# Refining a minibinder against RimM

The target is ribosome maturation factor RimM from Gammaproteobacteria.

Target sequence: MQQSEQIVVGRIGAVYGVKGWLKVQSFTDDPESIFEYSPWLLSQKTEREMKVVEWRRHNNGLIARLEGISDRDEAARLTGADICITADELPALADDEFYWRDLIGMRVVNTNGYDMGVVEQIMPTASNDVLVVKANSNDGFGKSERLIPFIQSEYVTAVDKEAKQIQVEWPSDF

Starting binder sequence: SKRRRARGFFTVGYLEFQKNDGQALKYFKHVAKMIKDDPDLKEIYKTVEDVIKNWDKYSGDEKKDIFETLLRELQ

Co-folded model of the target and the binder:
């Protein structure tokens, strides 16, 4: 078997309710696709794959119930776990498509050369995805974060996966 | 297009409004400058200018409804 890297495709969030439900943060381009990769490997929390028994949308997020997890205390042990798959399970992407896992951690620089910070997460909305960019600790505008619409060719002018950099047309004071 | 740019800006503005409404007005002001001379966005421009003029007269719930209406109209 070729050495296959585990790829983080999501993260287990907070416990939801008392019957073992968990909030799920998906890093996949279509957030619900994460459930098609069941069973999951939960990094550093389980030694075996965990099947998703049931999932649903909840507000603007996702919740799931995992096999063998039926109460709040059991679910709480899984909070913060990375949801992993092997790279072989990812579908191929078109040239202008990106997995959110590839965007997280990229440096964001605007077209004037200002260092906006580093992508911390991607937030879906009804209209478009939004980059949540953690500003540098010495940010010249005193911001702790910036929200930048992930709209290619309008606001996101380049994504360089090798340099781990995103170029944006966005004002540094917003 | 200016329509997509305005929508993107208001998407972020709405998220910022939900966290801290003290900065939301600047998003309306920025979009007003972006679209003021676009004939296809004339009615949206009138709404944006009205909101800027009357910002302090709207309640938080009214401001939320305005954001949601503008985002729907800009799709």
């Amino acid at each position: 078997m070729q050495q296959s890297e585990q790829i983080v495709v999501g993260r287990i969030g907070a416990v939801y309710g008392v019957k073992g439900w968990l909030k799920v943060q998906s890093f996949t381009d279509d957030p619900e696709s994460i459930f098609e990769y069941s069973p999951w490997l939960l990094s550093q929390k389980t030694e075996r794959e965990m099947k998703v028994v049931e999932w649903r949308r909840h507000n603007n997020g996702l919740i799931a119930r995992l096999e063998g997890i039926s109460d709040r205390d059991e679910a709480a042990r899984l909070t913060g776990a990375d949801i992993c798959i092997t790279a072989d399970e990812l579908p191929a992407l078109a040239d202008d498509e990106f997995y959110w896992r590839d965007l997280i951690g990229m440096r964001v620089v605007n077209t004037n050369g200002y260092d906006m910070g580093v992508v911390e997460q991607i937030m879906p909305t009804a209209s478009n995805d939004v980059l949540v960019v953690k500003a540098n600790s010495n940010d010249g505008f005193g911001k702790s974060e910036r929200l930048i619409p992930f709209i290619q060719s309008e606001y996101v002018t380049a994504v360089d996966k090798e340099a781990k950099q995103i170029q944006v047309e966005w004002p540094s004071d917003f | 297009s200016k329509r997509r740019r305005a929508r993107g800006f208001f998407t972020v503005g709405y998220l910022e409004f939900q966290k801290n409404d003290g900065q939301a007005l600047k998003y309306f002001k920025h979009v007003a400058k972006m679209i003021k001379d676009d004939p296809d966005l004339k009615e949206i421009y009138k709404t944006v200018e009205d909101v800027i003029k009357n910002w302090d007269k709207y309640s938080g719930d009214e401001k939320k409804d305005i954001f949601e209406t503008l985002l729907r109209e800009l799709q």

All structures and outcomes here are computed predictions rather than measurements, and real binding may differ.

## The binder's first two helices

Round 1 makes the changes S1K, F9N and K26R in the starting binder, and the variant underperforms this parent sequence in silico by a wide margin. In the parent, binder F9 on helix 1 nestles against target Y155, W170, P171 and F174. The small, polar N9 only grazes this largely aromatic patch. Binder K1 also loses the backbone hydrogen bond that S1 makes to target E154, while R26 keeps the contacts of K26. Lost hydrophobic packing at position 9 is the likeliest cause, though the changes are not tested separately.

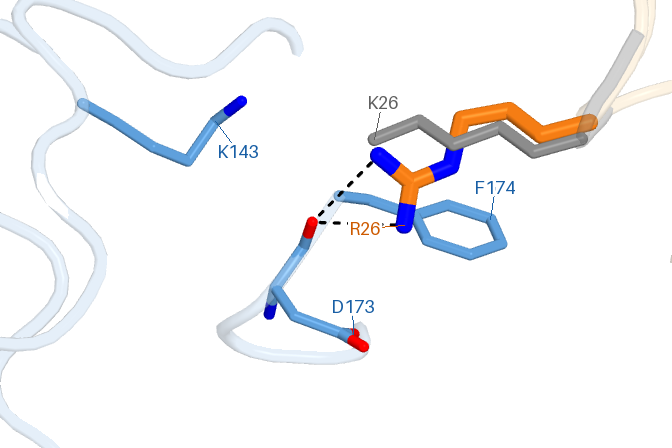
The binder's K26R change beside target K143, D173 and F174, with the old side chain in gray, the new one in orange and target residues in blue. Each close-up shows one of several predicted models, with close polar atoms joined by dashes; the text follows the consensus of the predictions, so the two can differ.

Round 2 tries K26R, F28L and K33E, and performs about level with the parent sequence, which stays in place. Binder K26 on helix 2 rests against target F174 and hydrogen-bonds to the backbone of D173, but lies near the positive target K143. R26 keeps the favorable contacts, avoids that like charge here and adds a salt bridge to D173, yet the variant gains nothing overall. Binder positions 28 and 33 have no consistent contact with the target.

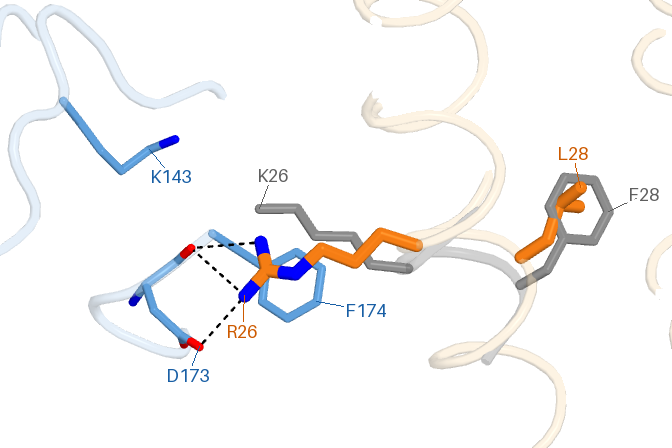
The binder changes K26R and F28L, shown with target K143, D173 and F174.

Round 3 combines R5V, R7M and F9H, and severely underperforms in silico. The binder can no longer be placed reliably on the target, so only the old contacts offer clues. Binder R5 forms salt bridges with target E154 and E169, along with backbone-mediated hydrogen bonds to E154 and Y155. Valine has neither the reach nor the charge for those bridges. The variant also puts a more polar ring at position 9 and replaces binder R7, which lies against target S127, so several losses may add up.

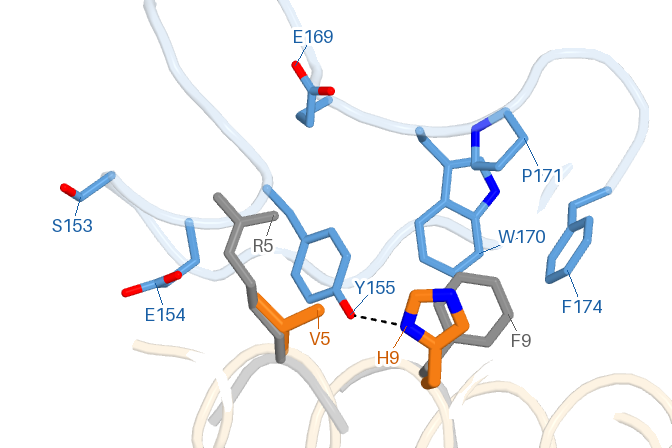
The binder changes F9H and R5V among target E154, Y155, E169, W170 and F174.

## The hydrophobic center and the aromatic patch

With R4Q, V12N and K19A, round 4 also underperforms the parent sequence by a large margin. Binder V12 sits among target V130, L147, I148, P149 and W170. N12 finds a hydrogen bond to the backbone of L147 but keeps its packing only with L147 and P149, probably a poor trade on such a nonpolar surface. Binder L15 loses target V130, binder E16 loses target L147, and A19 gives up the salt bridge from K19 to target E145. Binder Q4 still lies against target E154.

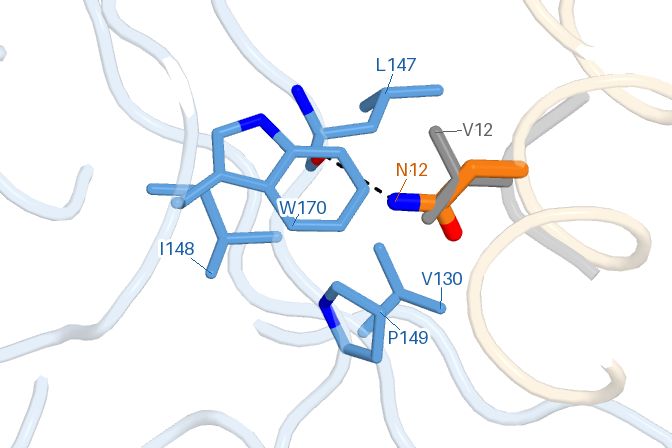
The binder's V12N change surrounded by target V130, L147, I148, P149 and W170.

Round 5 introduces F9M, K26R and H30Y, and roughly matches the parent sequence in silico, so none is kept. Binder M9 holds on to target Y155, W170 and F174 but lets go of P171. Binder Y30 reaches P171 while keeping the contact that H30 has with F174, and R26 again pairs with target D173. A flexible hydrophobic side chain seems able to stand in for the ring at position 9.

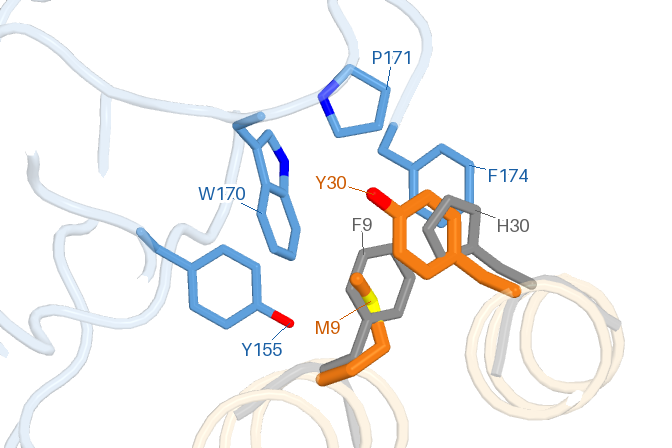
The binder changes F9M and H30Y next to target Y155, W170, P171 and F174.

In round 6, F9W, V12F and H30V produce a variant that greatly underperforms, with no dependable arrangement of the complex. Binder F9 and V12 both meet target W170 in the parent sequence, and enlarging them together may overcrowd this region. The contact between binder H30 and target F174 could suffer too.

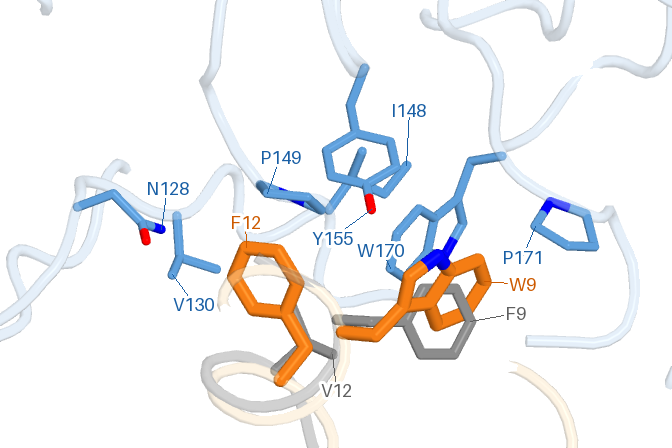
The binder changes V12F and F9W, with target V130, I148, P149, Y155 and W170.

Round 7 brings together F9M, Q18L and K26R, and comes out about even with the parent sequence, which is retained. Binder M9 and R26 repeat their contacts from round 5, and position 18 does not engage the target with either side chain. Methionine therefore appears tolerable at position 9 even without a tyrosine at position 30.

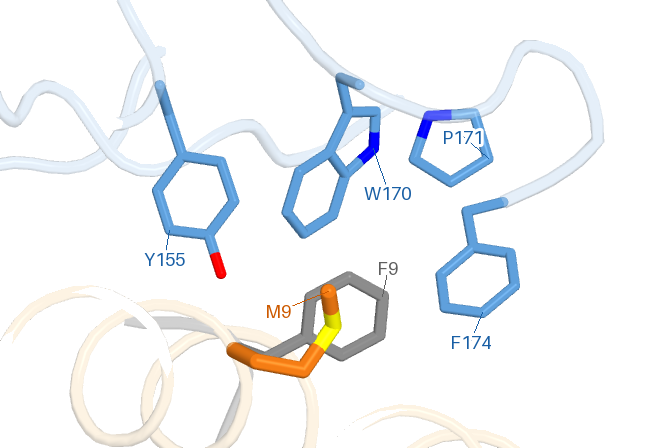
The binder's F9M change beside target Y155, W170, P171 and F174.

## The charged rim and its nonpolar neighbors

Round 8 makes the changes E16V, Q23E and K26R, and the variant outperforms the parent sequence in silico. Binder E16 lies against target L147 with its negative charge close to target E145. V16 removes that pairing, although it only brushes L147. Binder E23 comes into light contact with the oppositely charged target K143, and R26 forms its salt bridge with target D173.

Since variants carrying K26R show no gain in earlier rounds, better charge matching at positions 16 and 23 is a plausible explanation, but no single change can take the credit. All three pass into the new parent sequence.

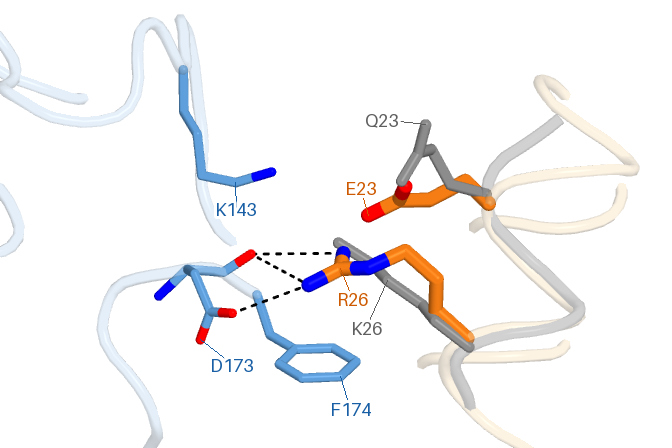
The binder changes K26R and Q23E near target K143, D173 and F174.

Round 9 applies T11Y, V16L and H30V to this new parent sequence and underperforms it. Binder T11 rests on target T125 and, in this background, hydrogen-bonds to target N128. Y11 loses that bond and spreads onto target V130, while binder V12 loses both V130 and W170. The bulky tyrosine may be displacing its neighbor. Binder L16 and V30 keep much the same contacts as their predecessors, and new contacts from binder R7 to target S127 and binder Y27 to target W170 do not make up the difference.

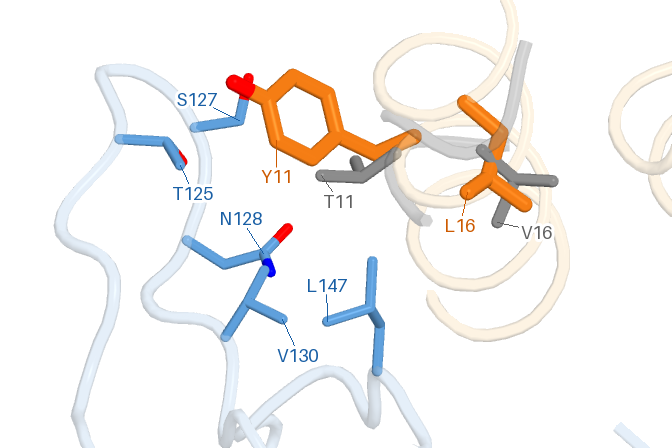
The binder changes T11Y and V16L, with target T125, S127, N128, V130 and L147.

Round 10, with R4S, F9W and the reversion R26K, likewise underperforms in silico. Binder R4 has a salt bridge to target E154 in the parent sequence, whereas the short S4 merely skims I151 and E154. Binder K26 loses the bridge to target D173 and is again close to K143. W9 fits against the aromatic patch and even hydrogen-bonds to target Y155, so the lost charge pairs look the more likely cause, though a cost from tryptophan cannot be excluded.

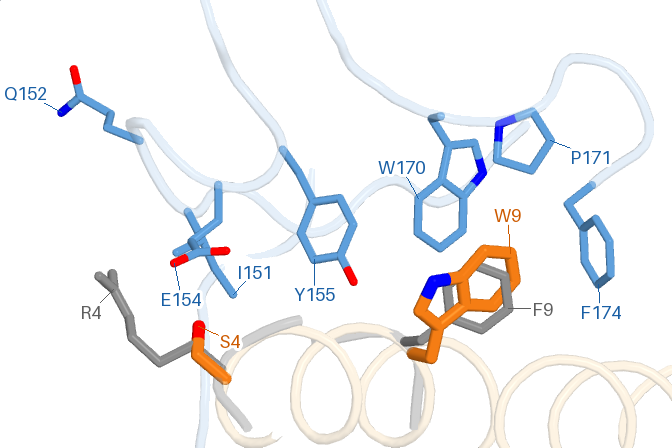
The binder changes F9W and R4S alongside target I151, E154, Y155, W170 and F174.

Round 11 tests R4F, V12A and L15N, and the result underperforms heavily, leaving the binder's position uncertain. In the parent sequence, binder L15 covers target M123, V130 and L147, continuing the nonpolar surface that V12 begins. Shrinking one residue and making the other polar probably undermines this hydrophobic center. Phenylalanine at position 4 also cannot form a salt bridge with target E154.

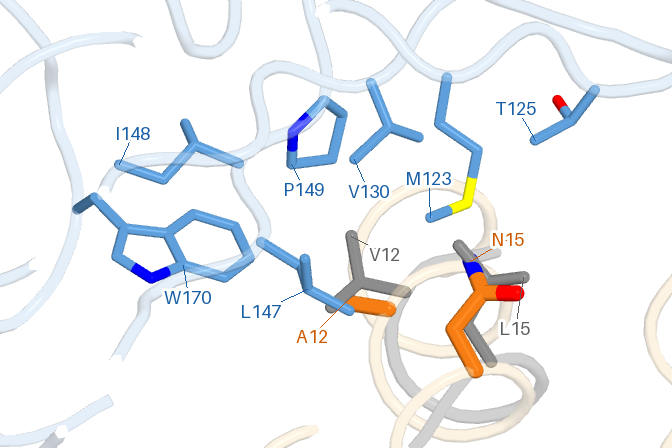
The binder changes V12A and L15N facing target M123, V130, L147, P149 and W170.

## The helix faces and their outskirts

The changes in round 12 are S1A, Y27G and H30P, and they strongly underperform the parent sequence in silico. Binder Y27 and H30 both lean on target F174, but G27 scarcely reaches it and P30 has no lasting contact. Glycine and proline also tend to destabilize helices, so helix 2 itself may suffer. Binder A1 loses the hydrogen bond to target E154, and a new salt bridge from binder E23 to target K143 does not rescue the variant.

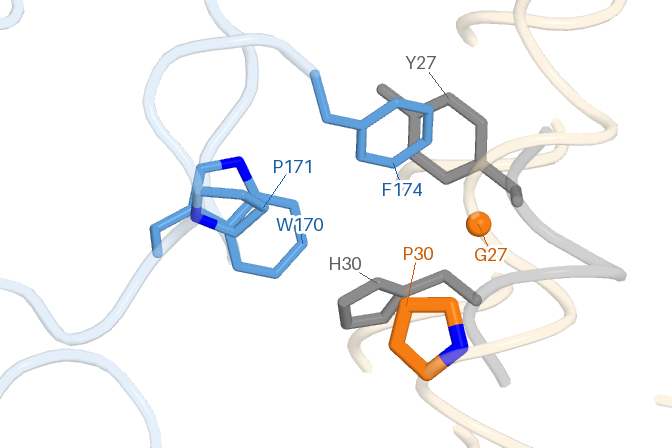
The binder changes Y27G and H30P beside target W170, P171 and F174.

Round 13 introduces R7N, A24G and E73R, and outperforms the parent sequence in silico, so all three are carried forward. Binder R7 has no stable target contact in this background, and N7 only lightly meets target S127 and N128. Binder positions 24 and 73 do not engage the target before or after, and T11 loses its hydrogen bond to target N128. The contacts do not explain this gain.

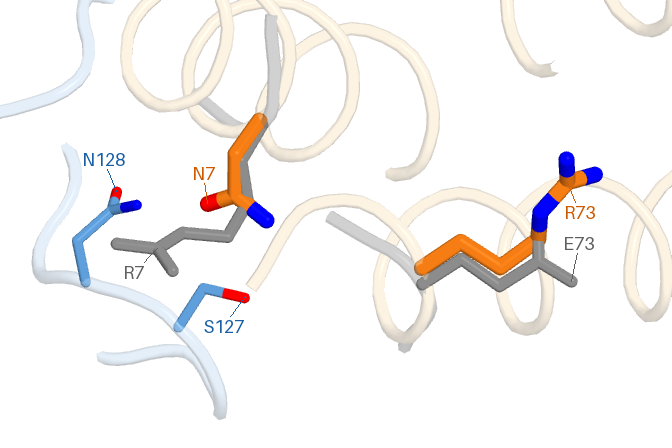
The binder changes R7N and E73R, shown with target S127 and N128.

Round 14 adds G13A, K42R and V51T, and performs on a par with the updated parent sequence, so the changes are dropped. None of these positions makes steady contact with the target, though contacts shift elsewhere. Binder F9 trades target P171 for Y155, binder V12 loses target I148, binder R4 loses its salt bridge to target E154, and binder R26 lies near target K143. Such details can evidently vary with little overall effect.

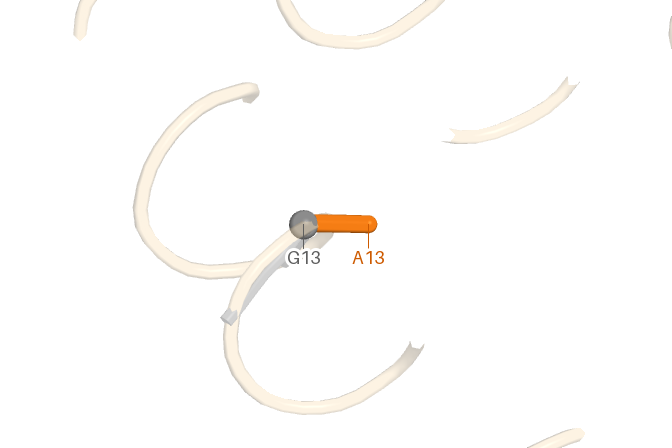
The binder's G13A change, with no target residue near enough to be drawn.

## Helix 1 along the target's strands and loops

In round 15, A6S, V12F and H30P underperform the parent sequence by a wide margin, and no trustworthy complex emerges. Binder A6 has only a glancing contact with target Y155, so suspicion falls mainly on the other changes. Phenylalanine may be too large for the site that V12 fills beside target L147 and P149, and proline may distort helix 2 near target F174. Each also appears in an earlier large setback, but neither is tested alone.

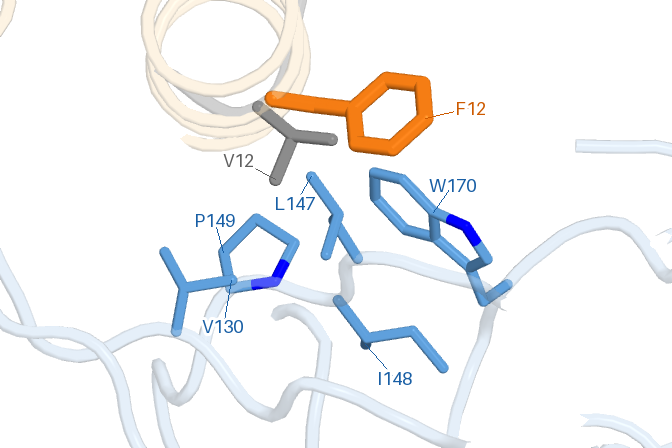
The binder's V12F change amid target V130, L147, I148, P149 and W170.

Round 16 combines N7L, F9M and K19P, and underperforms in silico. Binder L7 settles against target S127, and M9 makes the same contacts that are tolerated in rounds 5 and 7. P19, however, loses the salt bridge to target E145 and may strain helix 1, making it the leading suspect. Binder V12 also loses target I148, and added contacts from binder T11 to target S127 and binder Y27 to target W170 fail to compensate.

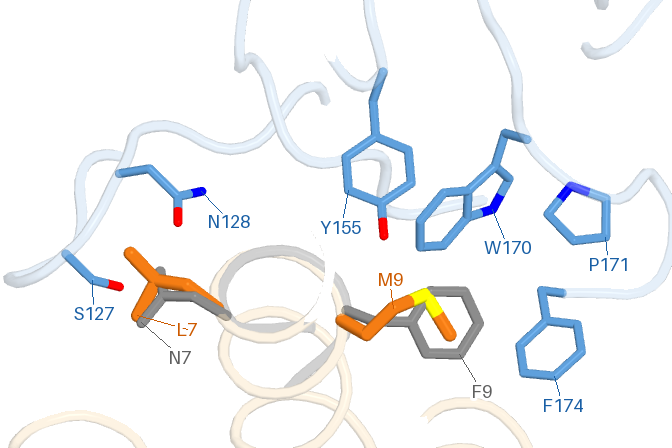
The binder changes F9M and N7L, with target S127, N128, Y155, W170 and F174.

Round 17 tries S1P, F9Y and R26V, and the variant underperforms sharply, leaving the parent sequence unchanged. Binder P1 loses the backbone hydrogen bond to target E154. Binder V26 still touches target F174 but gives up both the hydrogen bond and the salt bridge to D173. Y9 stays on target Y155, W170 and F174, though not P171, and brings a hydroxyl to that mostly nonpolar patch. Any of these could contribute, despite new hydrogen bonds from binder N7 and T11 to target N128 and S127, respectively.

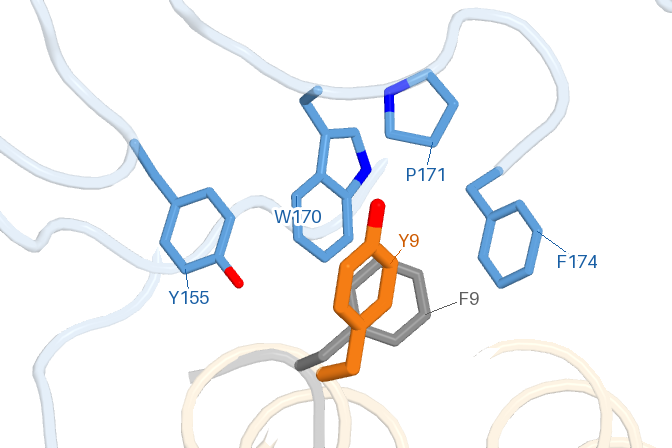
The binder's F9Y change next to target Y155, W170, P171 and F174.

## The interface as a whole

The best design is the one from round 13. It carries R7N, E16V, Q23E, A24G, K26R and E73R, has a confidently predicted interface and far outperforms the starting binder in silico.

Final binder sequence: SKRRRANGFFTVGYLVFQKNDGEGLRYFKHVAKMIKDDPDLKEIYKTVEDVIKNWDKYSGDEKKDIFETLLRRLQ

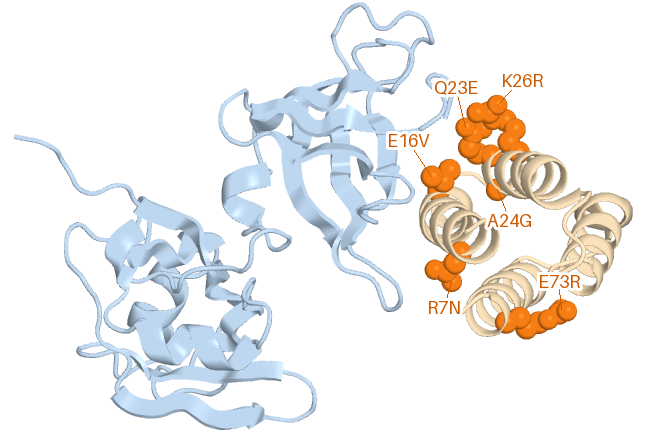
The whole final complex, with the target in pale blue, the binder in pale orange and the side chains that differ from the start as orange spheres.

The predictions favor a hydrophobic face on binder helix 1 with closely fitted side chains. Valine at position 12 and leucine at position 15 cover the target strands around V130 and L147, and every variant with a smaller, larger or polar residue at 12 fares far worse, always alongside other changes. Position 9 suits phenylalanine or methionine against target W170 and F174, while variants with more polar or bulkier residues there fall behind. A compact threonine appears preferable to tyrosine at position 11.

Around this center, the predictions favor positive binder residues facing the target's acids: R4 and R5 at E154, R5 also at E169, K19 at E145 and R26 at D173. The best design also has a neutral residue at binder position 16 near target E145, an acid at position 23 near target K143, a backbone hydrogen bond from binder S1 to target E154, and rings at binder positions 27 and 30 against target F174. They disfavor polar or oversized residues in the hydrophobic center, loss of the surrounding salt bridges, and proline or glycine in place of helical residues that touch the target.